This walk-through follows a nanobody, a small single-domain antibody fragment, as it is mutated step by step against the sex-regulated protein janus-A from Ditrysia, the moths and butterflies. Nothing here has been measured: every structure and every binding effect is a computational prediction.

Target sequence: MASAANVPVVDIDPEGVFKYILINLYDKNRSESEPQKVLVRGYKRCNYHSDIFDEVQAKLSPLDCEPLGGGRISHDAENKKIHIYGYSQGYGKADHEITAKLVKEAYPAYTITISDEGLPPPPACPCK
Starting nanobody: EVQLVESGGGLVQAGGSLRLSCVASGIDISNLHMAWYRQPPGNERDWVATIIYGLPQYADSVKGRFTVSRDNAKNTLYLQMNSLEPEDTATYYCWDIDNQIWGQGTLVTVSS

Backbone model:
């Protein structure tokens, strides 16, 4: 049965610097209810934040996905460090404190840091 | 309903081995971040090991002695514990990171 319970919260590349997005995930039967999960997704193979969202939404269909903002992740697996920063032109700046909390739960041995310096929140237009 | 049920705990002499099991029901754990935590008597829960897909991470205190693995066909997470020390005495818990669900725990007592 398709279910948000089978969807990992954090799925990011194991090494490197890449774009990421923060996503609300809803069950297929969602109406006005709260999201089931907040997801972190980031992949070097995706050139744009919208590429990440499109890939995730297609993979998780028919579950509903809503982007909450984006940024970048620097994943240094050798030194067990993750740095979370930046923003998405189209989706805006994600709340990196939320991302850091979720990532820390998935990577308990890591040092997780954030940089909240960035541009003002972007317009509502989701640019590619 | 999602449940995690640990088993395999018991009394063991220092230097011995045990294998803990965590059987999951109500979810498919094959793509989830699963972890082992332990709570020594009178202390807080400490992280032991995490696995996603086939990539384990370990606390420094257990590296080289403990191995986390999973059998997706049985929907079961394992913790192989070798070279046990009295300091490993604790209740061991299975933790589903992605759904925030704890198992009931299984007690491991290591005597000298």
């Amino acid at each position: 049965m398709a279910s948000a319970a089978n969807v990992p919260v954090v799925d990011i590349d194991p090494e490197g610097v890449f774009k990421y997005i923060l996503i609300n995930l809803y069950d297929k039967n969602r109406s006005e209810s709260e999201p089931q999960k907040v997801l972190v997704r980031g992949y070097k193979r995706c050139n744009y934040h919208s590429d990440i969202f499109d890939e995730v939404q297609a993979k998780l269909s028919p579950l509903d996905c809503e982007p909450l903002g984006g940024g970048r992740i620097s994943h240094d697996a050798e030194n067990k460090k993750i740095h979370i920063y930046g923003y998405s032109q189209g989706y805006g700046k994600a709340d990196h404190e939320i991302t850091a909390k979720l990532v820390k739960e998935a990577y308990p041995a890591y040092t997780i840091t954030i940089s909240d310096e960035g541009l003002p929140p972007p317009p509502a237009c989701p640019c590619k | 309903e999602v449940q995690l049920v640990e088993s395999g705990g018991g009394l063991v002499q220092a230097g011995g081995s045990l294998r803990l099991s965590c059987v999951a029901s109500g979810i498919d754990i094959s793509n989830l971040h699963m972890a082992w935590y332990r709570q020594p008597p009178g202390n807080e829960r400490d992280w032991v090991a995490t696995i996603i897909y086939g990539l384990p991470q370990y606390a420094d205190s257990v590296k080289g002695r403990f191995t986390v693995s999973r059998d997706n066909a049985k929907n079961t997470l394992y913790l192989q514990m070798n070279s046990l020390e009295p300091e490993d005495t604790a209740t061991y818990y299975c933790w589903d990171i992605d759904n925030q669900i704890w198992g009931q725990g299984t007690l491991v007592t290591v005597s000298s």

Residues are numbered sequentially along each chain, so the nanobody numbers do not follow an antibody scheme.

The starting design sits across two neighboring patches of the target: the stretch from Ala5 to Val9, with Lys37 beside it, and the segment from Glu105 to Ala109. Three loops, the CDRs, do most of the work. In CDR1, the backbone of Asp28 hydrogen-bonds to target Asn6, Leu32 packs against Asn6 and Pro8, and His33 lies against Ala106. In CDR3, Ile97 and Gln100 meet Glu105, Asp98 engages Pro8, Val9 and Lys37, and Asn99 reaches Ala5 and Lys37. From the framework, Trp47 covers Pro108 and Ala109, while Lys63 sits near target Lys80, an unhelpful pairing of like charges. Each mutant below is compared with the current lead, the best design so far.

The first mutation is Asn31 to Asp, in CDR1, where Asn31 makes only light contact with target Pro8. The mutation leaves the nanobody a much weaker binder, by prediction, and the current lead stays. The model no longer settles on a definite placement for Asp31. Asp and Asn are nearly the same size, so the added negative charge is the likelier problem.

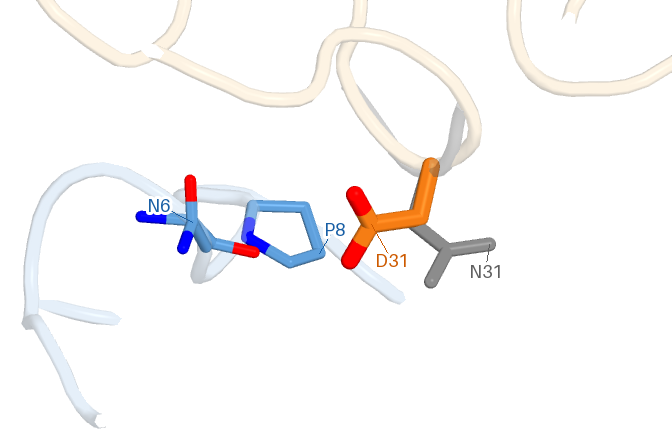
Asn31 to Asp, laid onto the earlier design's pose, with target Asn6 and Pro8; the old side chain is gray, the new one orange and the target's residues blue. Each close-up shows one of several predicted models, with close polar atoms joined by dashes; only those that persist from model to model count as bonds in the text.

The next mutant pairs Ile27 to Gly with Asn31 to Asp, both in CDR1. Ile27 lightly touches target Ala5 and Asn6, and Asn31 grazes Pro8. Applied to this binder, the pair yields a far looser predicted binder of the target, and is dropped. Neither new residue has a dependable position. Asn31 to Asp is already harmful alone, so this mutant says little about Gly27.

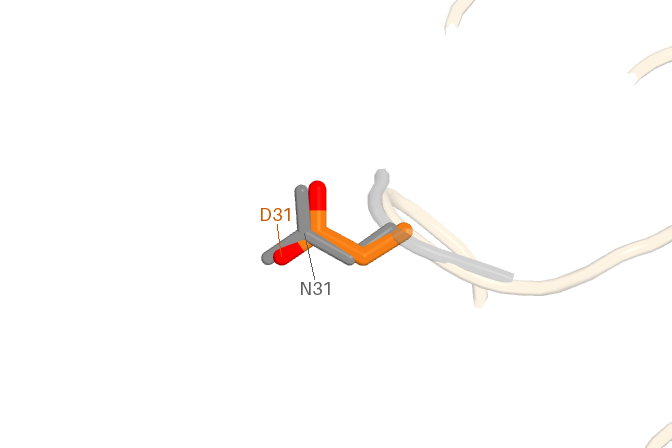
Asn31 to Asp in the double mutant, with no target residue close enough to be drawn.

Now Asp28 to Glu in CDR1 is combined with Ile97 to Leu in CDR3. Asp28 hydrogen-bonds to target Asn6 through its backbone, and Ile97 packs against Glu105. The binder with both mutations is predicted to underperform the current lead, which is kept. Yet Glu28 keeps the backbone bond, Leu97 still packs against Glu105, and Ile27 even gains contact with Ala5. The contacts do not explain the loss.

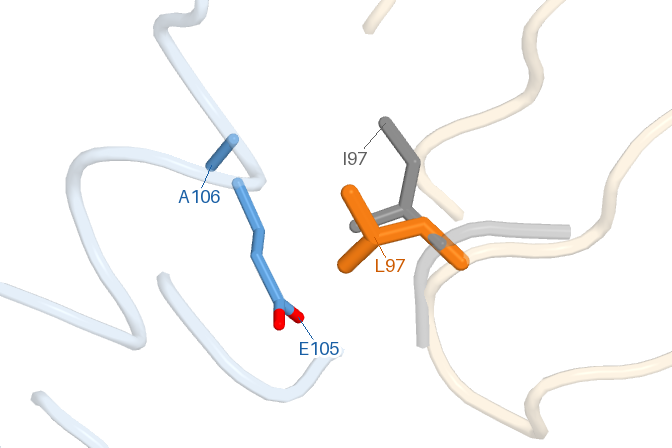
Ile97 to Leu, with target Glu105 and Ala106.

In CDR2, Tyr53 to Val replaces a large aromatic side chain that only brushes target Asp11. The mutation leaves the nanobody an equally good binder, as far as the prediction can tell, so the current lead is not replaced. Val53 has no lasting contact with the target, while Ile27 again settles against Ala5. Tyr53 was probably contributing little.

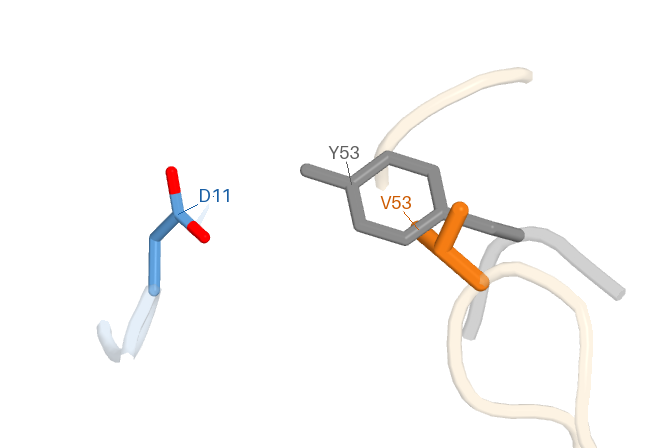
Tyr53 to Val, with target Asp11.

Leu32 to Phe returns to CDR1, where Leu32 packs against target Asn6 and Pro8. Applied to this binder, the mutation yields a much looser binder in the model, and is not carried forward. Phe32 finds no reliable placement. Phe is also hydrophobic, so its greater bulk is the likely difficulty.

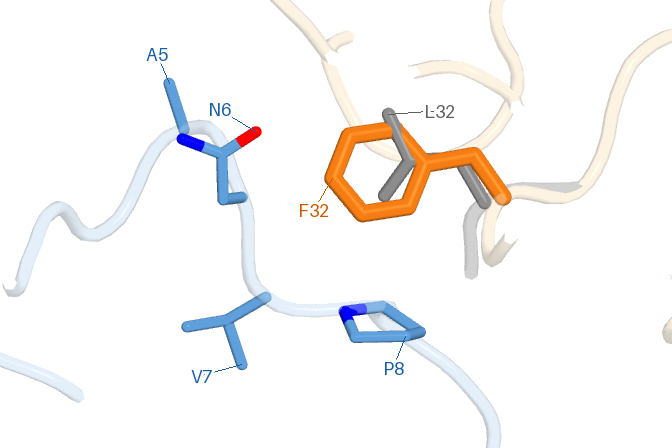
Leu32 to Phe, with target Ala5, Asn6, Val7 and Pro8.

Two CDR2 mutations come next: Tyr53 to Pro and Leu55 to Glu. Tyr53 has its faint contact with Asp11, and Leu55 has no lasting contact. The binder with this pair is predicted to outbind the current lead, and takes its place. Neither Pro53 nor Glu55 holds a steady contact, however. Ile27 gains packing on Ala5, but it did so with Val53 too, without benefit. The contacts leave the gain unexplained, and the two mutations cannot be separated.

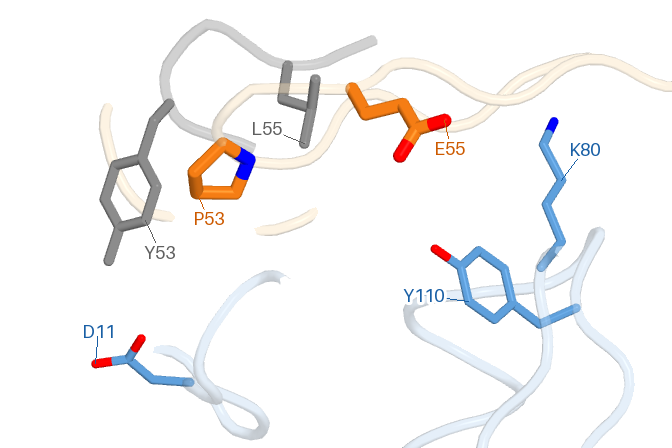
Tyr53 to Pro and Leu55 to Glu, with target Asp11, Lys80 and Tyr110.

The following mutant joins His33 to Trp in CDR1 with Thr50 to Val in CDR2. His33 packs against target Ala106, and Thr50 against Pro108. Together they leave the nanobody a much weaker binder, the model predicts, and the current lead stands. Neither replacement is placed with confidence. Trp is much larger than His and may crowd this spot, though Val50 could share the blame.

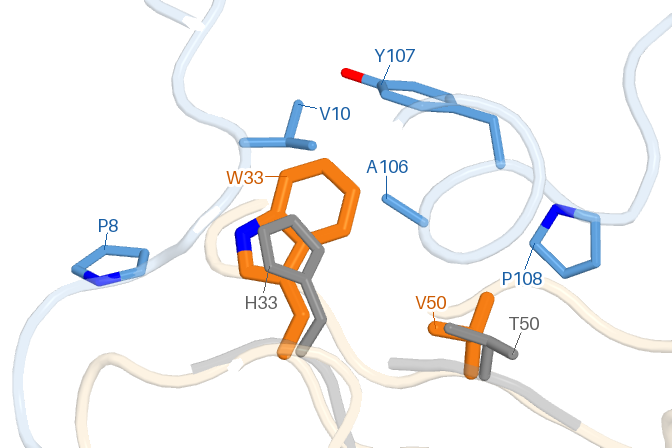
His33 to Trp and Thr50 to Val, with target Pro8, Val10, Ala106, Tyr107 and Pro108.

Asp98 to Glu tests the center of CDR3. Asp98 packs on target Pro8 and Val9, its side chain hydrogen-bonds to the backbone of Val9, and its own backbone bonds to Lys37. Applied to this binder, the mutation yields a far looser computed binder and is set aside. Glu98 has no trustworthy position. The charge is unchanged, so the extra length of Glu is probably what the site refuses.

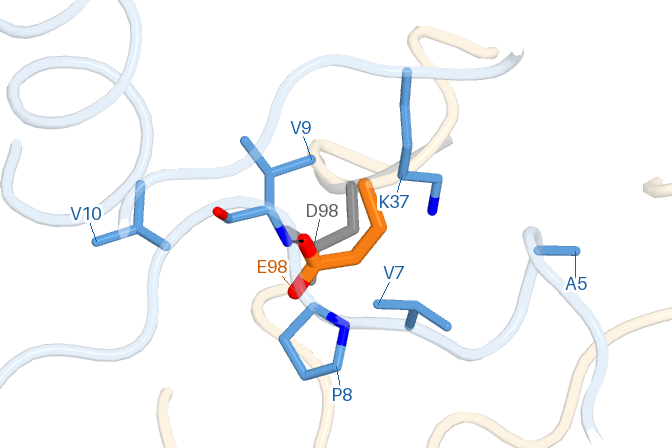
Asp98 to Glu, with target Ala5, Val7, Pro8, Val9, Val10 and Lys37.

Ile52 to Thr in CDR2 now accompanies Gln100 to Lys in CDR3. In the current lead, Ile52 packs against target Tyr107, and Gln100 hydrogen-bonds to Glu105. The binder with both mutations outbinds the current lead in the prediction and replaces it. Thr52 only skims Ala106, but Lys100 forms a salt bridge with Glu105. That pairing of opposite charges may well help, though the mutations were not tested apart.

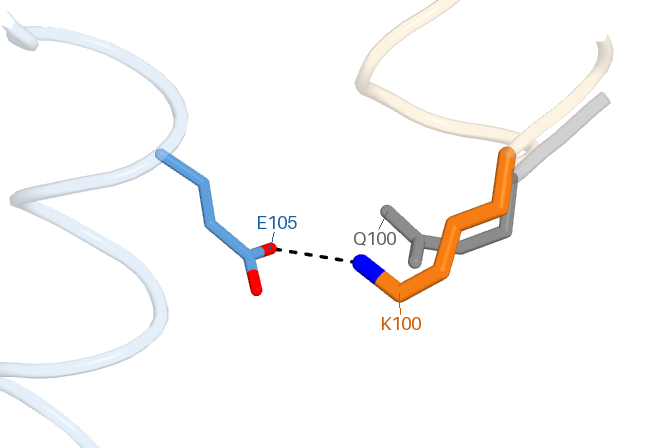
Gln100 to Lys, with target Glu105.

Next come Thr52 to Arg in CDR2 and Asp98 to Ser in CDR3. Thr52 has its light touch on Ala106, while Asp98 holds Pro8, Val9 and Lys37 as before. The pair leaves the nanobody a much weaker binder, by prediction, and is not kept. Both new residues lack a definite placement. Ser98 has no negative charge, which may matter beside Lys37, but Arg52 could also be at fault.

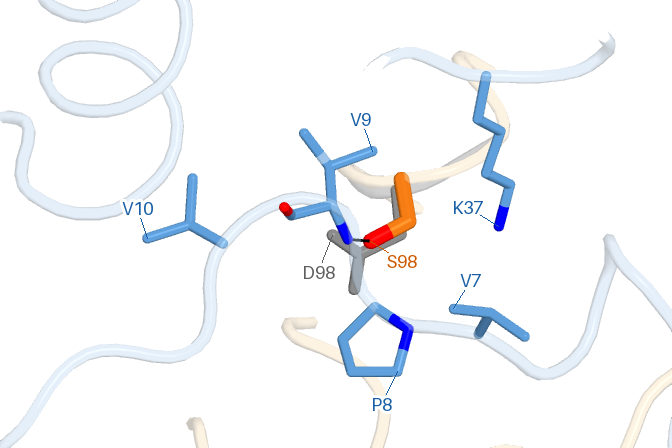
Asp98 to Ser, with target Val7, Pro8, Val9, Val10 and Lys37.

Leu32 to Gln puts a polar side chain where Leu32 packs against target Asn6 and Pro8. Applied to this binder, the mutation yields a looser predicted binder, and the current lead remains. Gln32 still packs on Asn6 and gains a hydrogen bond to the backbone of Ala5, but its contact with Pro8 is gone. The new bond apparently does not repay the lost hydrophobic packing.

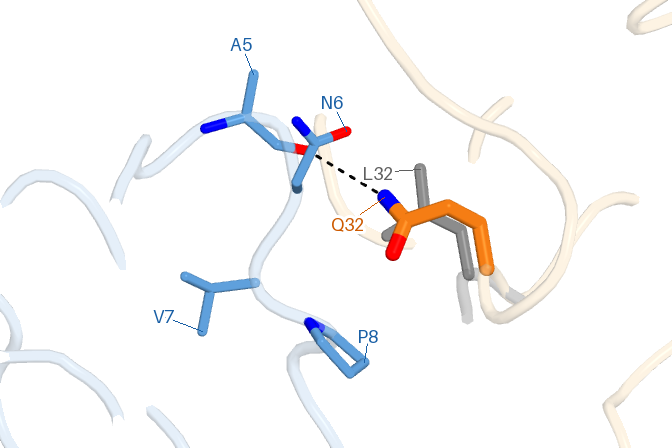
Leu32 to Gln, with target Ala5, Asn6, Val7 and Pro8.

His33 to Asn is a smaller replacement in CDR1, at the residue that packs against target Ala106. The binder with this mutation is predicted to outbind the current lead and becomes the new one. Asn33 hydrogen-bonds to the backbone of Val10, and neighboring Leu32 now also packs against Val7. A compact side chain that can hydrogen-bond seems to suit this position.

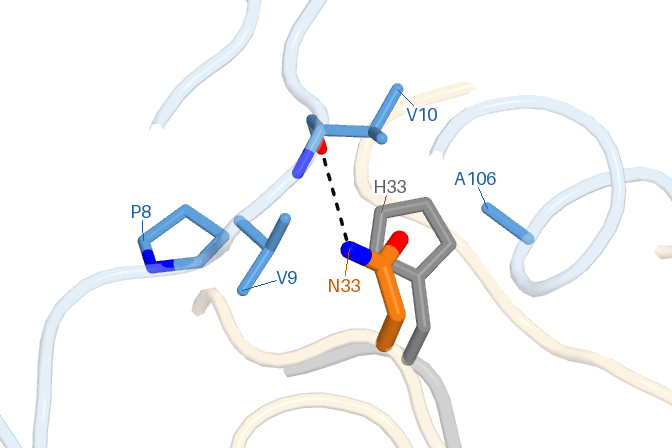
His33 to Asn, with target Pro8, Val9, Val10 and Ala106.

Gly54 to Thr and Pro56 to Thr both fall in CDR2, where neither original residue has a lasting contact with the target. Together they leave the nanobody a stronger binder, in the model's estimate, and are carried forward. Thr54 packs against Pro14, whereas Thr56 touches nothing steadily. Around them, Asn33 packs on Ala106, Thr50 on Pro108 and Glu55 on Tyr107, and Lys63 is no longer close to Lys80. The added contacts probably help, but the share of each mutation is unknown.

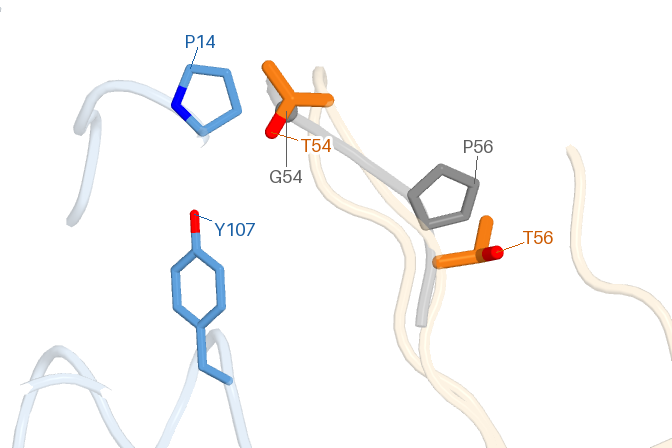
Gly54 to Thr and Pro56 to Thr, with target Pro14 and Tyr107.

The next mutant combines Leu32 to Asn in CDR1 with Asn99 to Tyr in CDR3. Leu32 packs on target Asn6, Val7 and Pro8; Asn99 packs on Ala5 and hydrogen-bonds to its backbone and to Lys37. Applied to this binder, the pair yields a far looser binder, again by prediction, and is rejected. Neither new side chain is confidently placed. Asn32 gives up hydrophobic surface and Tyr99 adds bulk; either could be responsible.

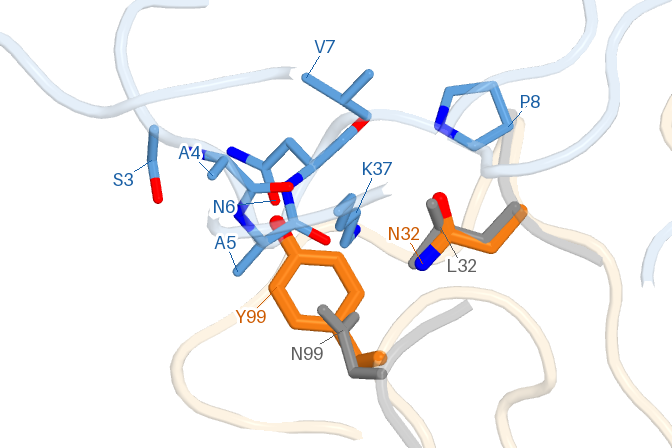
Leu32 to Asn and Asn99 to Tyr, laid onto the earlier design's pose, with target Ser3, Ala4, Ala5, Asn6, Val7, Pro8 and Lys37.

Asn31 to Leu is now paired with Asn33 to His, which restores the starting residue at 33. Asn31 barely meets target Pro8, while Asn33 bonds to the backbone of Val10 and packs on Ala106. The binder with both is predicted to underperform the current lead, which is retained. Leu31 packs on Asn6 and His33 on Ala106, but the bond to Val10 disappears, as do contacts from Thr54 to Pro14 and Glu55 to Tyr110. Losing that polar contact at 33 is a likely part of the cost.

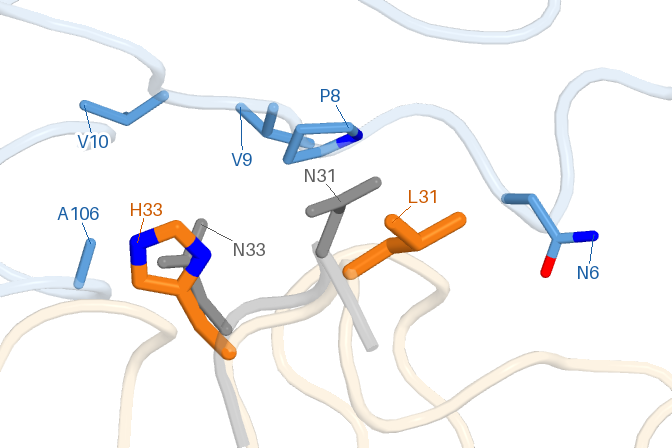
Asn31 to Leu and Asn33 to His, with target Asn6, Pro8, Val9, Val10 and Ala106.

Thr52 to Glu and Glu55 to Val shift a negative charge within CDR2. Thr52 lightly touches target Ala106 and Tyr107. Glu55 now forms a salt bridge with Lys80, packs on Tyr107 and Tyr110, and hydrogen-bonds to Tyr110. The two mutations leave the nanobody a weaker binder, by prediction, and the current lead holds. Glu52 does bond to and pack on Tyr107, but Val55 merely grazes Pro14, and Lys63 is again near Lys80. Removing the charge that faces Lys80 probably hurts.

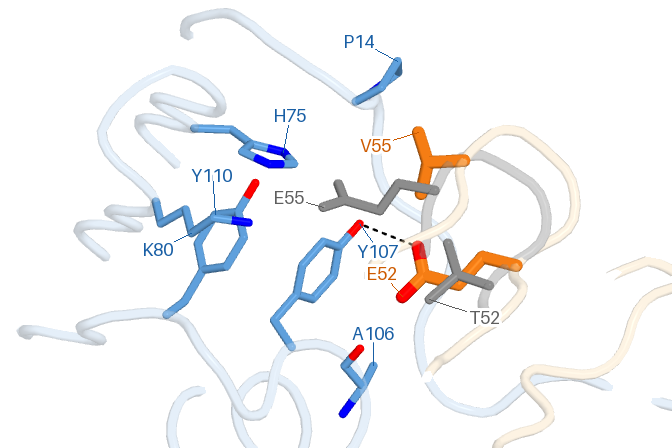
Thr52 to Glu and Glu55 to Val, with target Pro14, His75, Lys80, Ala106, Tyr107 and Tyr110.

Glu55 to Ile in CDR2 is then joined to Asp98 to Ala in CDR3. Glu55 has the contacts with Lys80, Tyr107 and Tyr110 just described, and Asp98 those with Pro8, Val9 and Lys37. Applied to this binder, the pair yields a much looser binder in the prediction, and goes no further. Neither replacement has a settled position. Both mutations swap an acidic side chain for one that can neither carry charge nor hydrogen-bond, so either or both may be to blame.

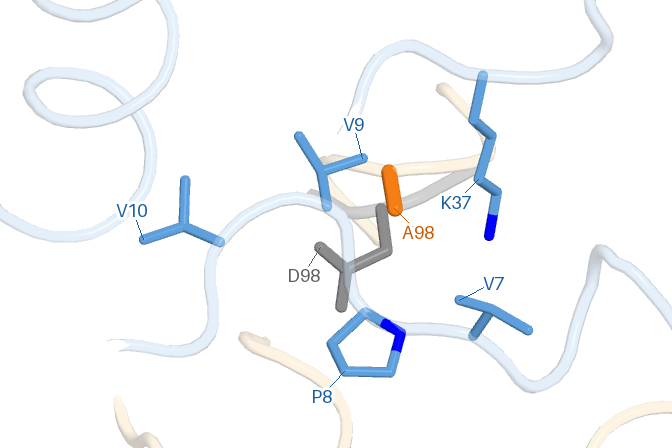
Asp98 to Ala, laid onto the earlier design's pose, with target Val7, Pro8, Val9, Val10 and Lys37.

Asn31 to Ser in CDR1 comes with Thr50 to Phe in CDR2. Asn31 scarcely reaches target Pro8, and Thr50 packs against Pro108. The binder with this pair falls far short of the current lead, according to the model, and is discarded. Ser31 hydrogen-bonds to the backbone of Asn6, and Phe50 packs on both Tyr107 and Pro108. Even so, Asn33 loses Ala106, Thr54 loses Pro14 and Glu55 loses Tyr110. The bulk of Phe50 may disturb its neighbors, though Ser31 cannot be ruled out.

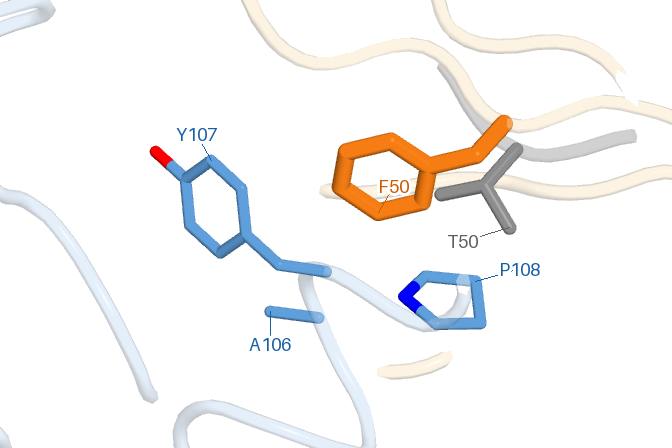
Thr50 to Phe, with target Ala106, Tyr107 and Pro108.

The best design overall is therefore the one that gained Thr54 and Thr56. It also carries Asn33, Thr52, Pro53, Glu55 and Lys100, and is predicted to bind far more strongly than the start.

Final nanobody: EVQLVESGGGLVQAGGSLRLSCVASGIDISNLNMAWYRQPPGNERDWVATITPTETQYADSVKGRFTVSRDNAKNTLYLQMNSLEPEDTATYYCWDIDNKIWGQGTLVTVSS

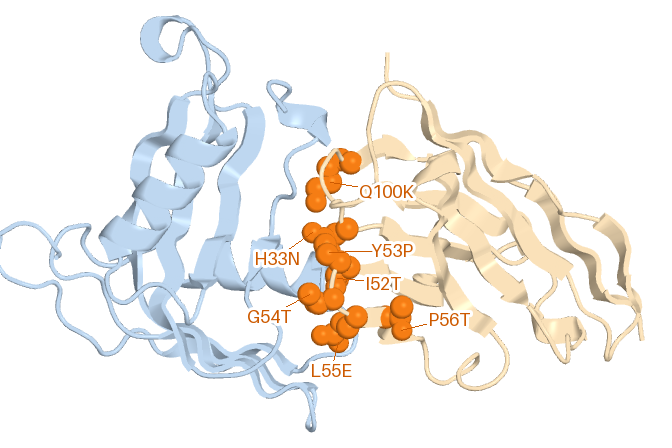
The whole final complex, with the target in pale blue, the nanobody in pale orange, and the side chains that differ from the start as orange spheres.

What does this target want from a binder? Against the stretch from Ala5 to Val10, the predictions favor a medium-sized hydrophobic residue at 32: Phe and Gln each fare worse alone, and Asn fares badly in company. Position 33 favors compact, polar Asn over His, while Trp fails alongside another mutation. Position 98 favors Asp. Glu fails alone, and Ser and Ala fail in pairs, so both the length and the acidic group seem to matter. Asn99 is worth keeping for its bonds to Ala5 and Lys37, although its one replacement was tested in a pair.

Around Glu105 to Tyr110, charge matching is the theme. Lys100 faces Glu105, and Glu55 faces Lys80; both arrived in improving pairs, so their individual worth is inferred. Small Thr50 seems to fit beside Pro108, and Thr54 adds contact with Pro14. Trp47 and Gln57, which reach this same segment, were never varied.

The predictions advise against a negative charge at 31, extra bulk at 32, and any loss of Asp98. They also teach caution: a new contact, such as the bond from Gln32, does not guarantee a better binder if it costs packing that already works.